The target is the probable chemoreceptor glutamine deamidase CheD, from bacteria.

Target sequence: MAQLICGVGDIVISNRPEDSIKTFALGSCVAVIFYAPELKIAGMAHVALPDSTVNVRKAEQKPGYFADTAISHLIRKLKGMGIKKNGQIWIKLAGGANMLDRNGQFSIGKRNVLAIRKHLWRFKLGAIAEDVGFNYSRTVSVCVNNGKIVITSPGRSPKVL

Starting minibinder sequence: DNSLYIIALIADYFMTIFEQTGEPLDYREFLRLGREFYRREFLDDDEDDEEEEEEIREFFDENPERFRRYYERYRRAVRRYRRRRRRRRRRQ

Predicted structure:
Amino acid sequence: MAQLICGVGDIVISNRPEDSIKTFALGSCVAVIFYAPELKIAGMAHVALPDSTVNVRKAEQKPGYFADTAISHLIRKLKGMGIKKNGQIWIKLAGGANMLDRNGQFSIGKRNVLAIRKHLWRFKLGAIAEDVGFNYSRTVSVCVNNGKIVITSPGRSPKVL
Amino acid sequence: DNSLYIIALIADYFMTIFEQTGEPLDYREFLRLGREFYRREFLDDDEDDEEEEEEIREFFDENPERFRRYYERYRRAVRRYRRRRRRRRRRQ
């Protein structure tokens, strides 16, 4: 049983039923998870920032780092693996916390979540479930065989998304 | 302003790491590890690019009060987390 690590800016895709895909702990970053239940394909992007224009070179090297490039890259890869219609996949989001104080000048996590929703919408997609926001970190895994997503956080019980 | 956003991201990341490790950074470590984070996440792994190393130095040297402010926010978040954790233990 292999556990594939999806680090910051990574995009990890697997169709091997023995695999799971796991983040490091997410603060303001967001895990974007695509799953195709009939083909048993899971994809995950670990998104750190909303907009690739702040660093075009980074976006070329790590397209998962930015919401805009992560979404388009995941969709392109899944189409290359046999996904032909949006109805073949579901999408779930986890992360996007605000780990600092609540004075509100920046909501890095909220900005990431909003950008991800915007770019999904451009492809006529939306998340069917989300565990986002608040002020605690999340570690996220998805099982390729069945699409089960488990979220853990320090001092909290595991949650299935 | 991208500079301030990046500084906030660095502080958010270190609070995330504190939540996993329990070990808060002092200010010297915050800046040192912040530079390493900046290099790893925003620049190529390119030892030959002296222009990129100068960029890191300038970014950190040009923003000393912003880094201090975000370090203080980071430390406040650490204290809040510790208070919440103590309350949860008492309830259980």

All structures and outcomes here are computed predictions, not experimental measurements.

The first candidate carries Y74W, and with this edit introduced, the predicted affinity of the binder for the target falls sharply. Position 74 lies in the binder's fourth helix, and both tyrosine and tryptophan only graze the target's Leu100. The losses appear in the first helix, where binder Leu9, Thr16 and Gln20 let go of target Ile108, Gly27 and Ala25, respectively. The larger ring may disturb how the helices sit together. The starting design remains the baseline.

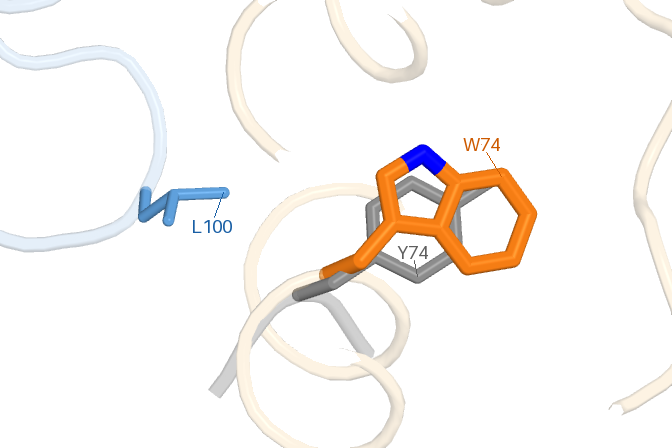
Y74W is shown beside target Leu100, with the old side chain in gray, the new one in orange and target residues in blue. Only one of the repeated predictions is pictured each time, with dashes for its possible hydrogen bonds; the text goes by what most predictions agree on, which may be fewer bonds.

The next candidate, L9I+D44L, is classed as affinity-neutral in the prediction. In the binder's first helix, Ile9 keeps leucine's contact with target Ile108 and adds Leu49. In a binder loop, Asp44 has a salt bridge to target Arg57 and a hydrogen bond to Gln61. Leucine can make neither, and rests against Arg57 and Lys58 instead. Binder Arg76 and Arg80 also lose target Asp101. New nonpolar contact may offset the lost polar bonds, but the two edits cannot be separated, and neither is kept.

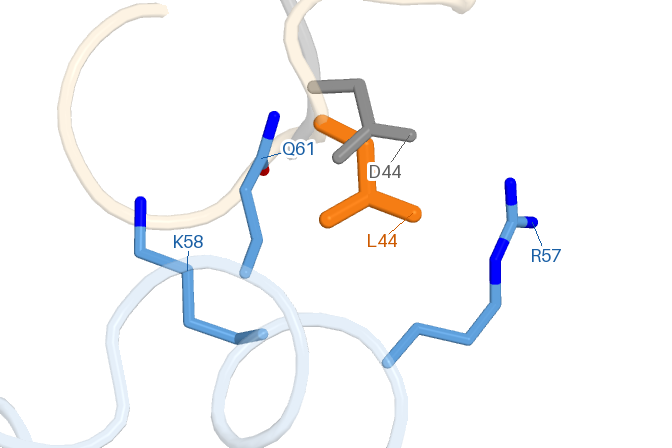
D44L is shown with target Arg57, Lys58 and Gln61.

Relative to the baseline, A11K+L43V greatly weakens the predicted association with the target. The model cannot place this binder reliably, so there are no new contacts to read. In the baseline, Ala11 of the first helix lies against target Leu100, while Leu43, in a loop, has no consistent contact with the target. A long, charged lysine plausibly fits badly where a methyl group meets a leucine, though the valine could also contribute. Both edits are dropped.

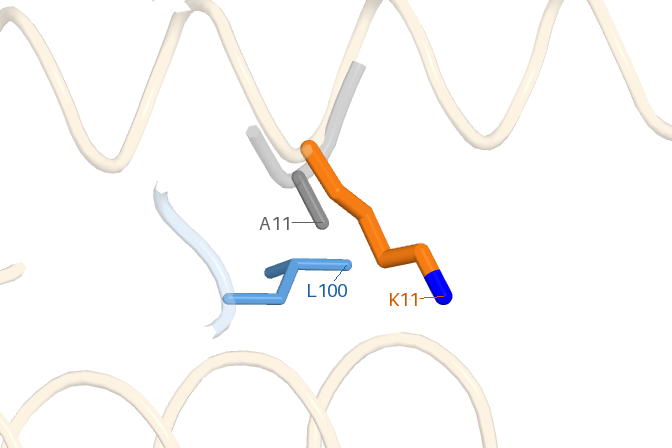
A11K is shown with target Leu100.

For Q20E, predicted binding moves in neither direction. Gln20, in the binder's first helix, touches target Ala25 and hydrogen-bonds to Ser137. Glutamate has a similar shape but cannot donate a hydrogen bond, and it only brushes Ala25, Ser137 and Pro154. Other contacts rearrange: binder Tyr5 and Leu9 leave target Ile108 and Ala8 takes it up, while Tyr5 gains a hydrogen bond to target Arg111. These exchanges seem to balance, and Gln20 stays.

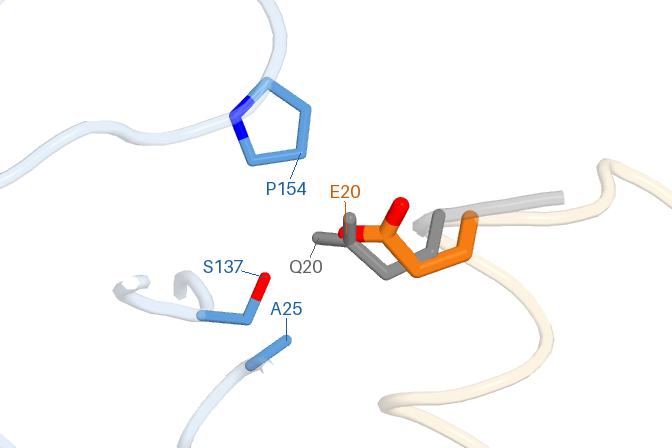
Q20E is shown with target Ala25, Ser137 and Pro154.

With D12L+R88Q introduced, the computed affinity drops steeply, and no dependable model of the complex emerges. Binder Asp12, midway along the first helix, hydrogen-bonds to the backbone of target Ser28 and Met99 and to the Ser28 side chain. Leucine would put a bulkier, nonpolar group against those polar atoms. Binder Arg88, in the fourth helix, sits near target Arg156, so removing its charge should, if anything, ease a repulsion. Position 12 is therefore the likelier cause, although this pair does not isolate it. The baseline is unchanged.

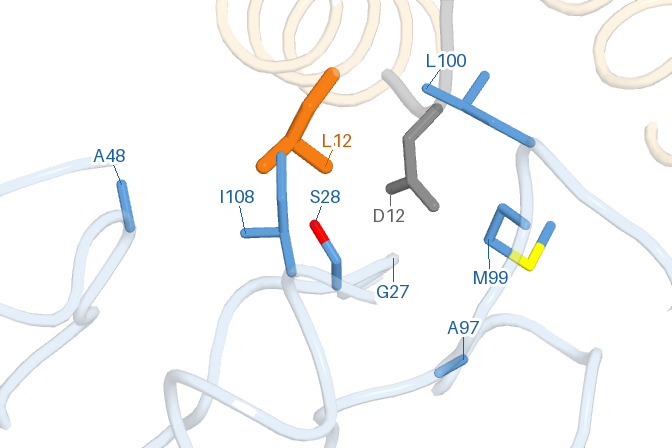
D12L is shown with target Gly27, Ser28, Ala48, Ala97, Met99, Leu100 and Ile108.

The candidate E19D+R73L is predicted to be affinity-enhancing. In the binder's first helix, Glu19 lies against target Tyr136 and Pro154 and hydrogen-bonds to both the backbone and side chain of Ser137. The shorter aspartate keeps those bonds and lies against Met99 and Ser137 instead. In the fourth helix, Arg73 gives up a salt bridge to target Asp101, and its replacement leucine touches Asn103. That salt bridge is evidently dispensable here, but the gain cannot be assigned to either edit alone. Both enter the new baseline.

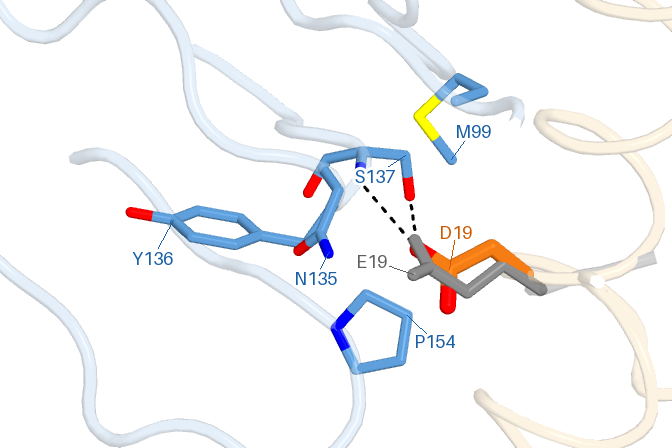
E19D is shown with target Met99, Asn135, Tyr136, Ser137 and Pro154.

Compared with this baseline, R40N does not appreciably alter the modelled association. Position 40, in the binder's second helix, makes only glancing contact with target Lys58 as either arginine or asparagine. Removing a positive charge near a lysine might seem helpful, but the side chain is probably too peripheral to matter. Arg40 stays.

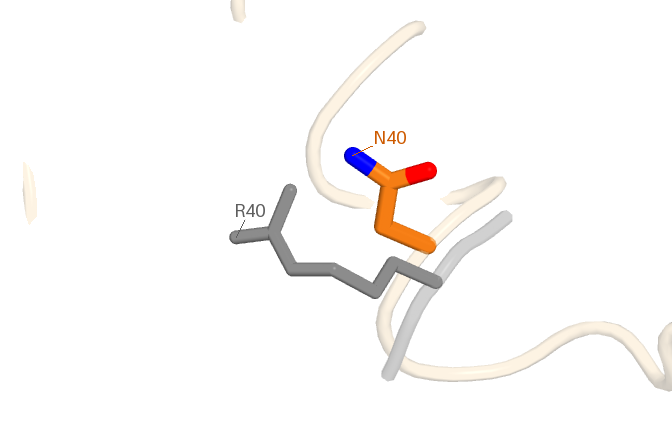
R40N is shown, with no target residue close enough to be drawn.

For D12S+D44N, the direction of predicted binding is upward. Binder Ser12 keeps a hydrogen bond to target Ser28 but gives up aspartate's backbone bonds and its contact with Met99. Binder Asn44 still rests against target Arg57, without the salt bridge, and binder Arg80 loses target Asp101. The gains come early in the first helix, where Tyr5, Ile6 and Ala8 pick up target Pro50, Val54 and Ile108, respectively. A small, uncharged residue at 12 may cost less to bury and let the helix settle closer, though D44N may share the credit. Both edits are carried forward.

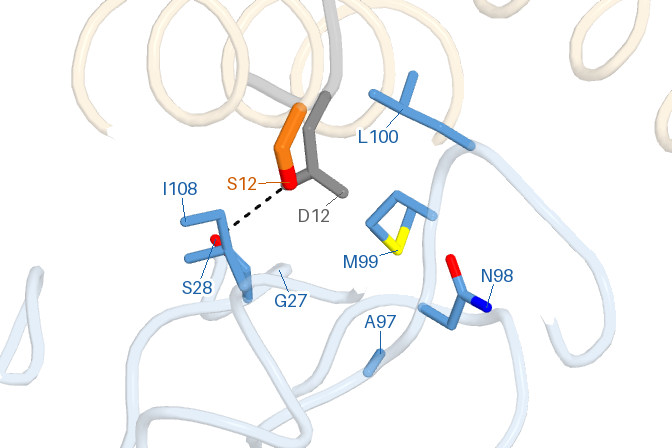
D12S is shown with target Gly27, Ser28, Ala97, Asn98, Met99, Leu100 and Ile108.

With L4I+L9M introduced, the expected affinity falls a long way. Both edits are in the binder's first helix. Ile4 touches target Phe106 just as leucine does, while Met9 keeps target Leu49 but trades Ala48 for Tyr65. Nearby, binder Tyr5 loses target Leu49 and Pro50, and Ile6 loses Val54. New contacts from binder Leu73 to target Arg102 and from Arg80 to Asp101 do not compensate. This end of the helix appears sensitive to side-chain shape as well as hydrophobicity, although either edit could be responsible. Neither is kept.

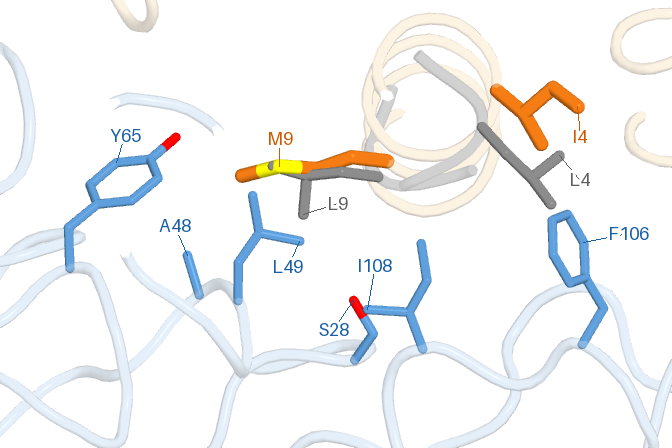
L9M and L4I are shown with target Ser28, Ala48, Leu49, Tyr65, Phe106 and Ile108.

The model classes the next candidate, R85M, as affinity-neutral. Neither arginine nor methionine at this position in the binder's fourth helix holds a lasting contact with the target, which probably explains why losing the charge matters so little. The baseline stands.

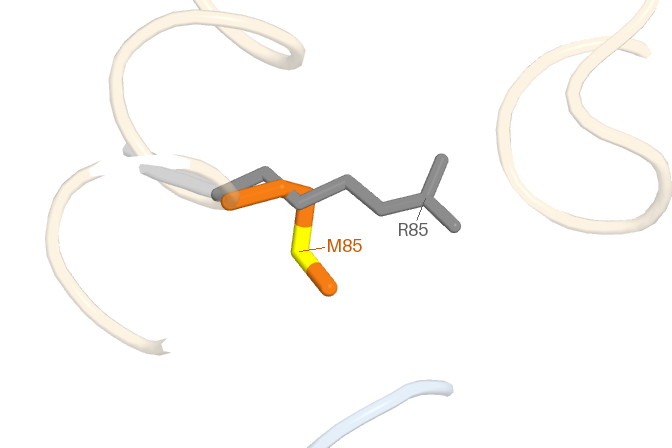
R85M is shown, with no target residue near enough to appear.

Relative to the baseline, S12Y severely weakens the predicted association, leaving the binder without a credible placement. Binder Ser12 hydrogen-bonds to target Ser28. Tyrosine also has a hydroxyl, but carries it at the far end of a large ring. Aspartate and serine are both accommodated here, whereas the leucine and tyrosine candidates both lose a defined complex. The simplest inference is a cramped site that suits a short, polar side chain. Ser12 is retained.

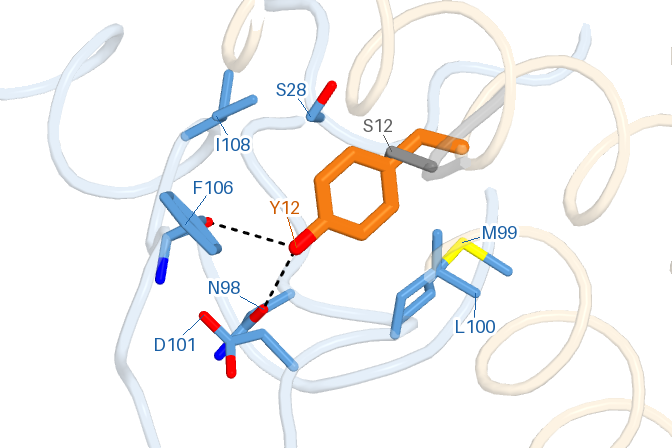
S12Y is shown with target Ser28, Asn98, Met99, Leu100, Asp101, Phe106 and Ile108.

For F37S, predicted binding heads downward. Phe37, in the binder's second helix, only skims target Tyr65, and serine makes no persistent contact. In the first helix, Leu9 gains target Ile108, but Asn2 loses Val54 and Tyr5 loses Leu49 and Pro50. The phenyl ring may brace the binder so that these residues reach the target, a role its own light contact would not reveal. Phe37 stays.

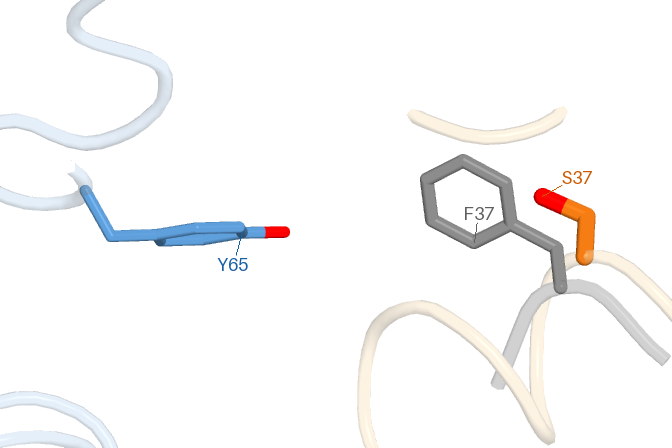
F37S is shown with target Tyr65.

With D19Q introduced, the modelled affinity rises. Binder Gln19 keeps aspartate's contact with target Met99 and its hydrogen bonds to Ser137. It also reaches Tyr136 and hydrogen-bonds to the backbone of Asn135. Glutamate has the same reach, but only the amide can donate as well as accept hydrogen bonds, which plausibly suits this loop's backbone. Binder Ser12 gains target Met99 too. The improvement comes despite binder Glu41 losing a salt bridge to target Lys58, Phe42 losing Leu49 and Asn44 losing Arg57. Gln19 joins the baseline.

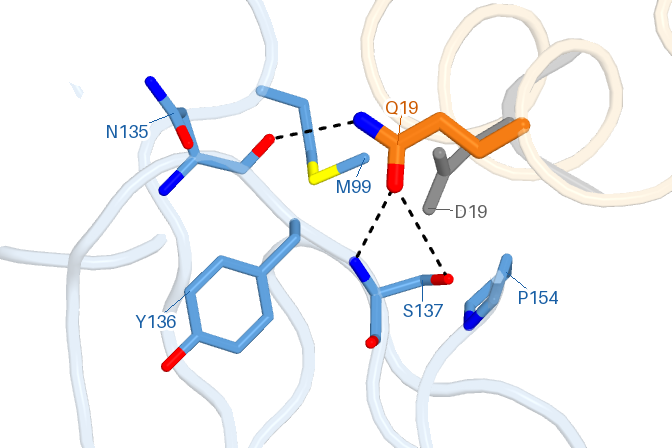
D19Q is shown with target Met99, Asn135, Tyr136, Ser137 and Pro154.

The candidate N2K+Y81W is computed to be affinity-neutral. At the start of the binder's first helix, Lys2 keeps asparagine's contact with target Val54 but loses its hydrogen bond to the Thr53 backbone. In the fourth helix, Tyr81 is only just in touch with target Pro154, whereas tryptophan settles against Tyr136. Binder Ala8 loses target Phe106, and Arg84 loses a hydrogen bond to Asn135. The added aromatic contact may merely offset these losses, and neither edit is adopted.

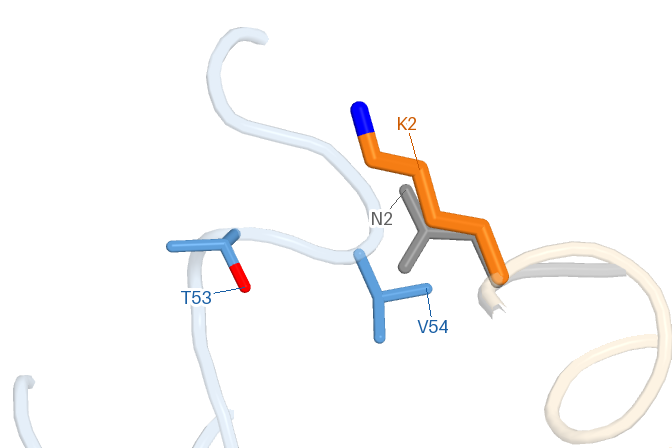
N2K is shown with target Thr53 and Val54.

Against the baseline, Y5Q+R85M leaves the predicted association essentially unaltered. Binder Tyr5 touches target Leu49, Pro50, Val54 and Phe106 and hydrogen-bonds to Arg111, while glutamine touches only Ile108. Binder Ala8 also loses target Phe106. Position 85 just brushes target Pro154 and Gly155 with either side chain, and R85M alone was neutral earlier, so it is unlikely to hide a large penalty. The contacts do not explain why losing the tyrosine costs so little. Neither edit is kept.

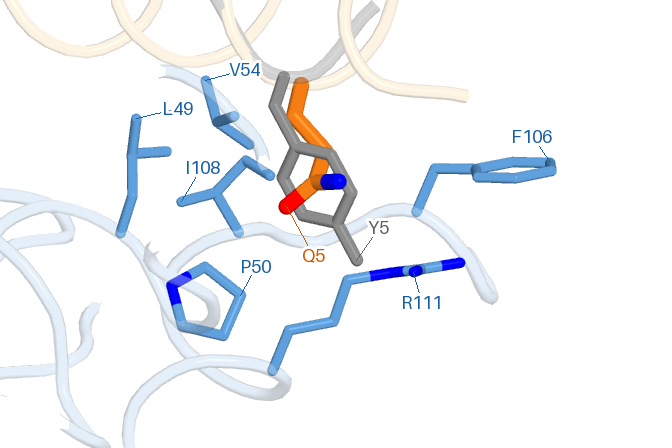
Y5Q is shown with target Leu49, Pro50, Val54, Phe106, Ile108 and Arg111.

The best design overall is the baseline formed by D19Q, which differs from the start by D12S+E19Q+D44N+R73L. It is predicted to bind far better than the starting design, and its interface is modelled with confidence.

Final sequence: DNSLYIIALIASYFMTIFQQTGEPLDYREFLRLGREFYRREFLNDDEDDEEEEEEIREFFDENPERFRRYYELYRRAVRRYRRRRRRRRRRQ

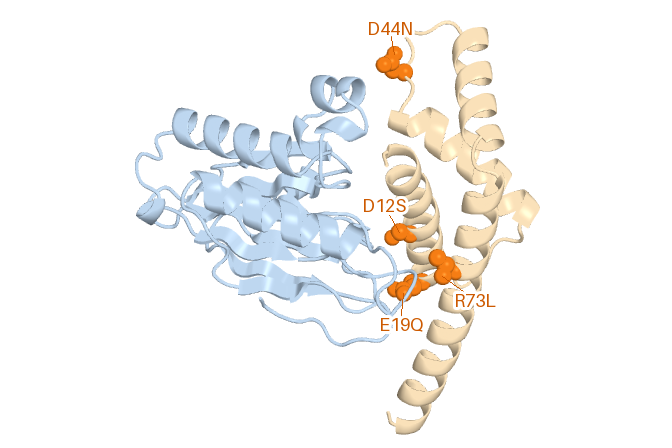
The whole final complex is shown with the target in pale blue, the binder in pale orange and the side chains that differ from the start as orange spheres.

For this target, the predictions favor an interface carried mainly by the binder's first helix. Its early part suits nonpolar side chains: Leu4 against target Phe106, Ile6 against Val54, Ala8 against Phe106 and Ile108, and Leu9 against Leu49. Tyr5 shares this patch, although glutamine is tolerated there. Farther along, Ala11 meets target Leu100, Met15 meets Met99, and Thr16 lies over Ala25 and Gly27. The clearest preferences are for a short, polar residue at 12, with serine in the best design, and for glutamine at 19 to hydrogen-bond with the target's Asn135 to Ser137 loop.

In support, binder Glu41 and Phe42 meet target Tyr65, Tyr70 and Ala77 meet Leu100, and Phe37 seems worth keeping as a brace. The salt bridges from binder positions 44 and 73 appear dispensable, and the edits tried at 20, 40 and 85 make little difference. The predictions disfavor bulk at 12, tryptophan at 74 and serine at 37. They also argue against lysine at 11 and against reshaping the leucines at 4 and 9 together, with the caution that both warnings rest on paired edits.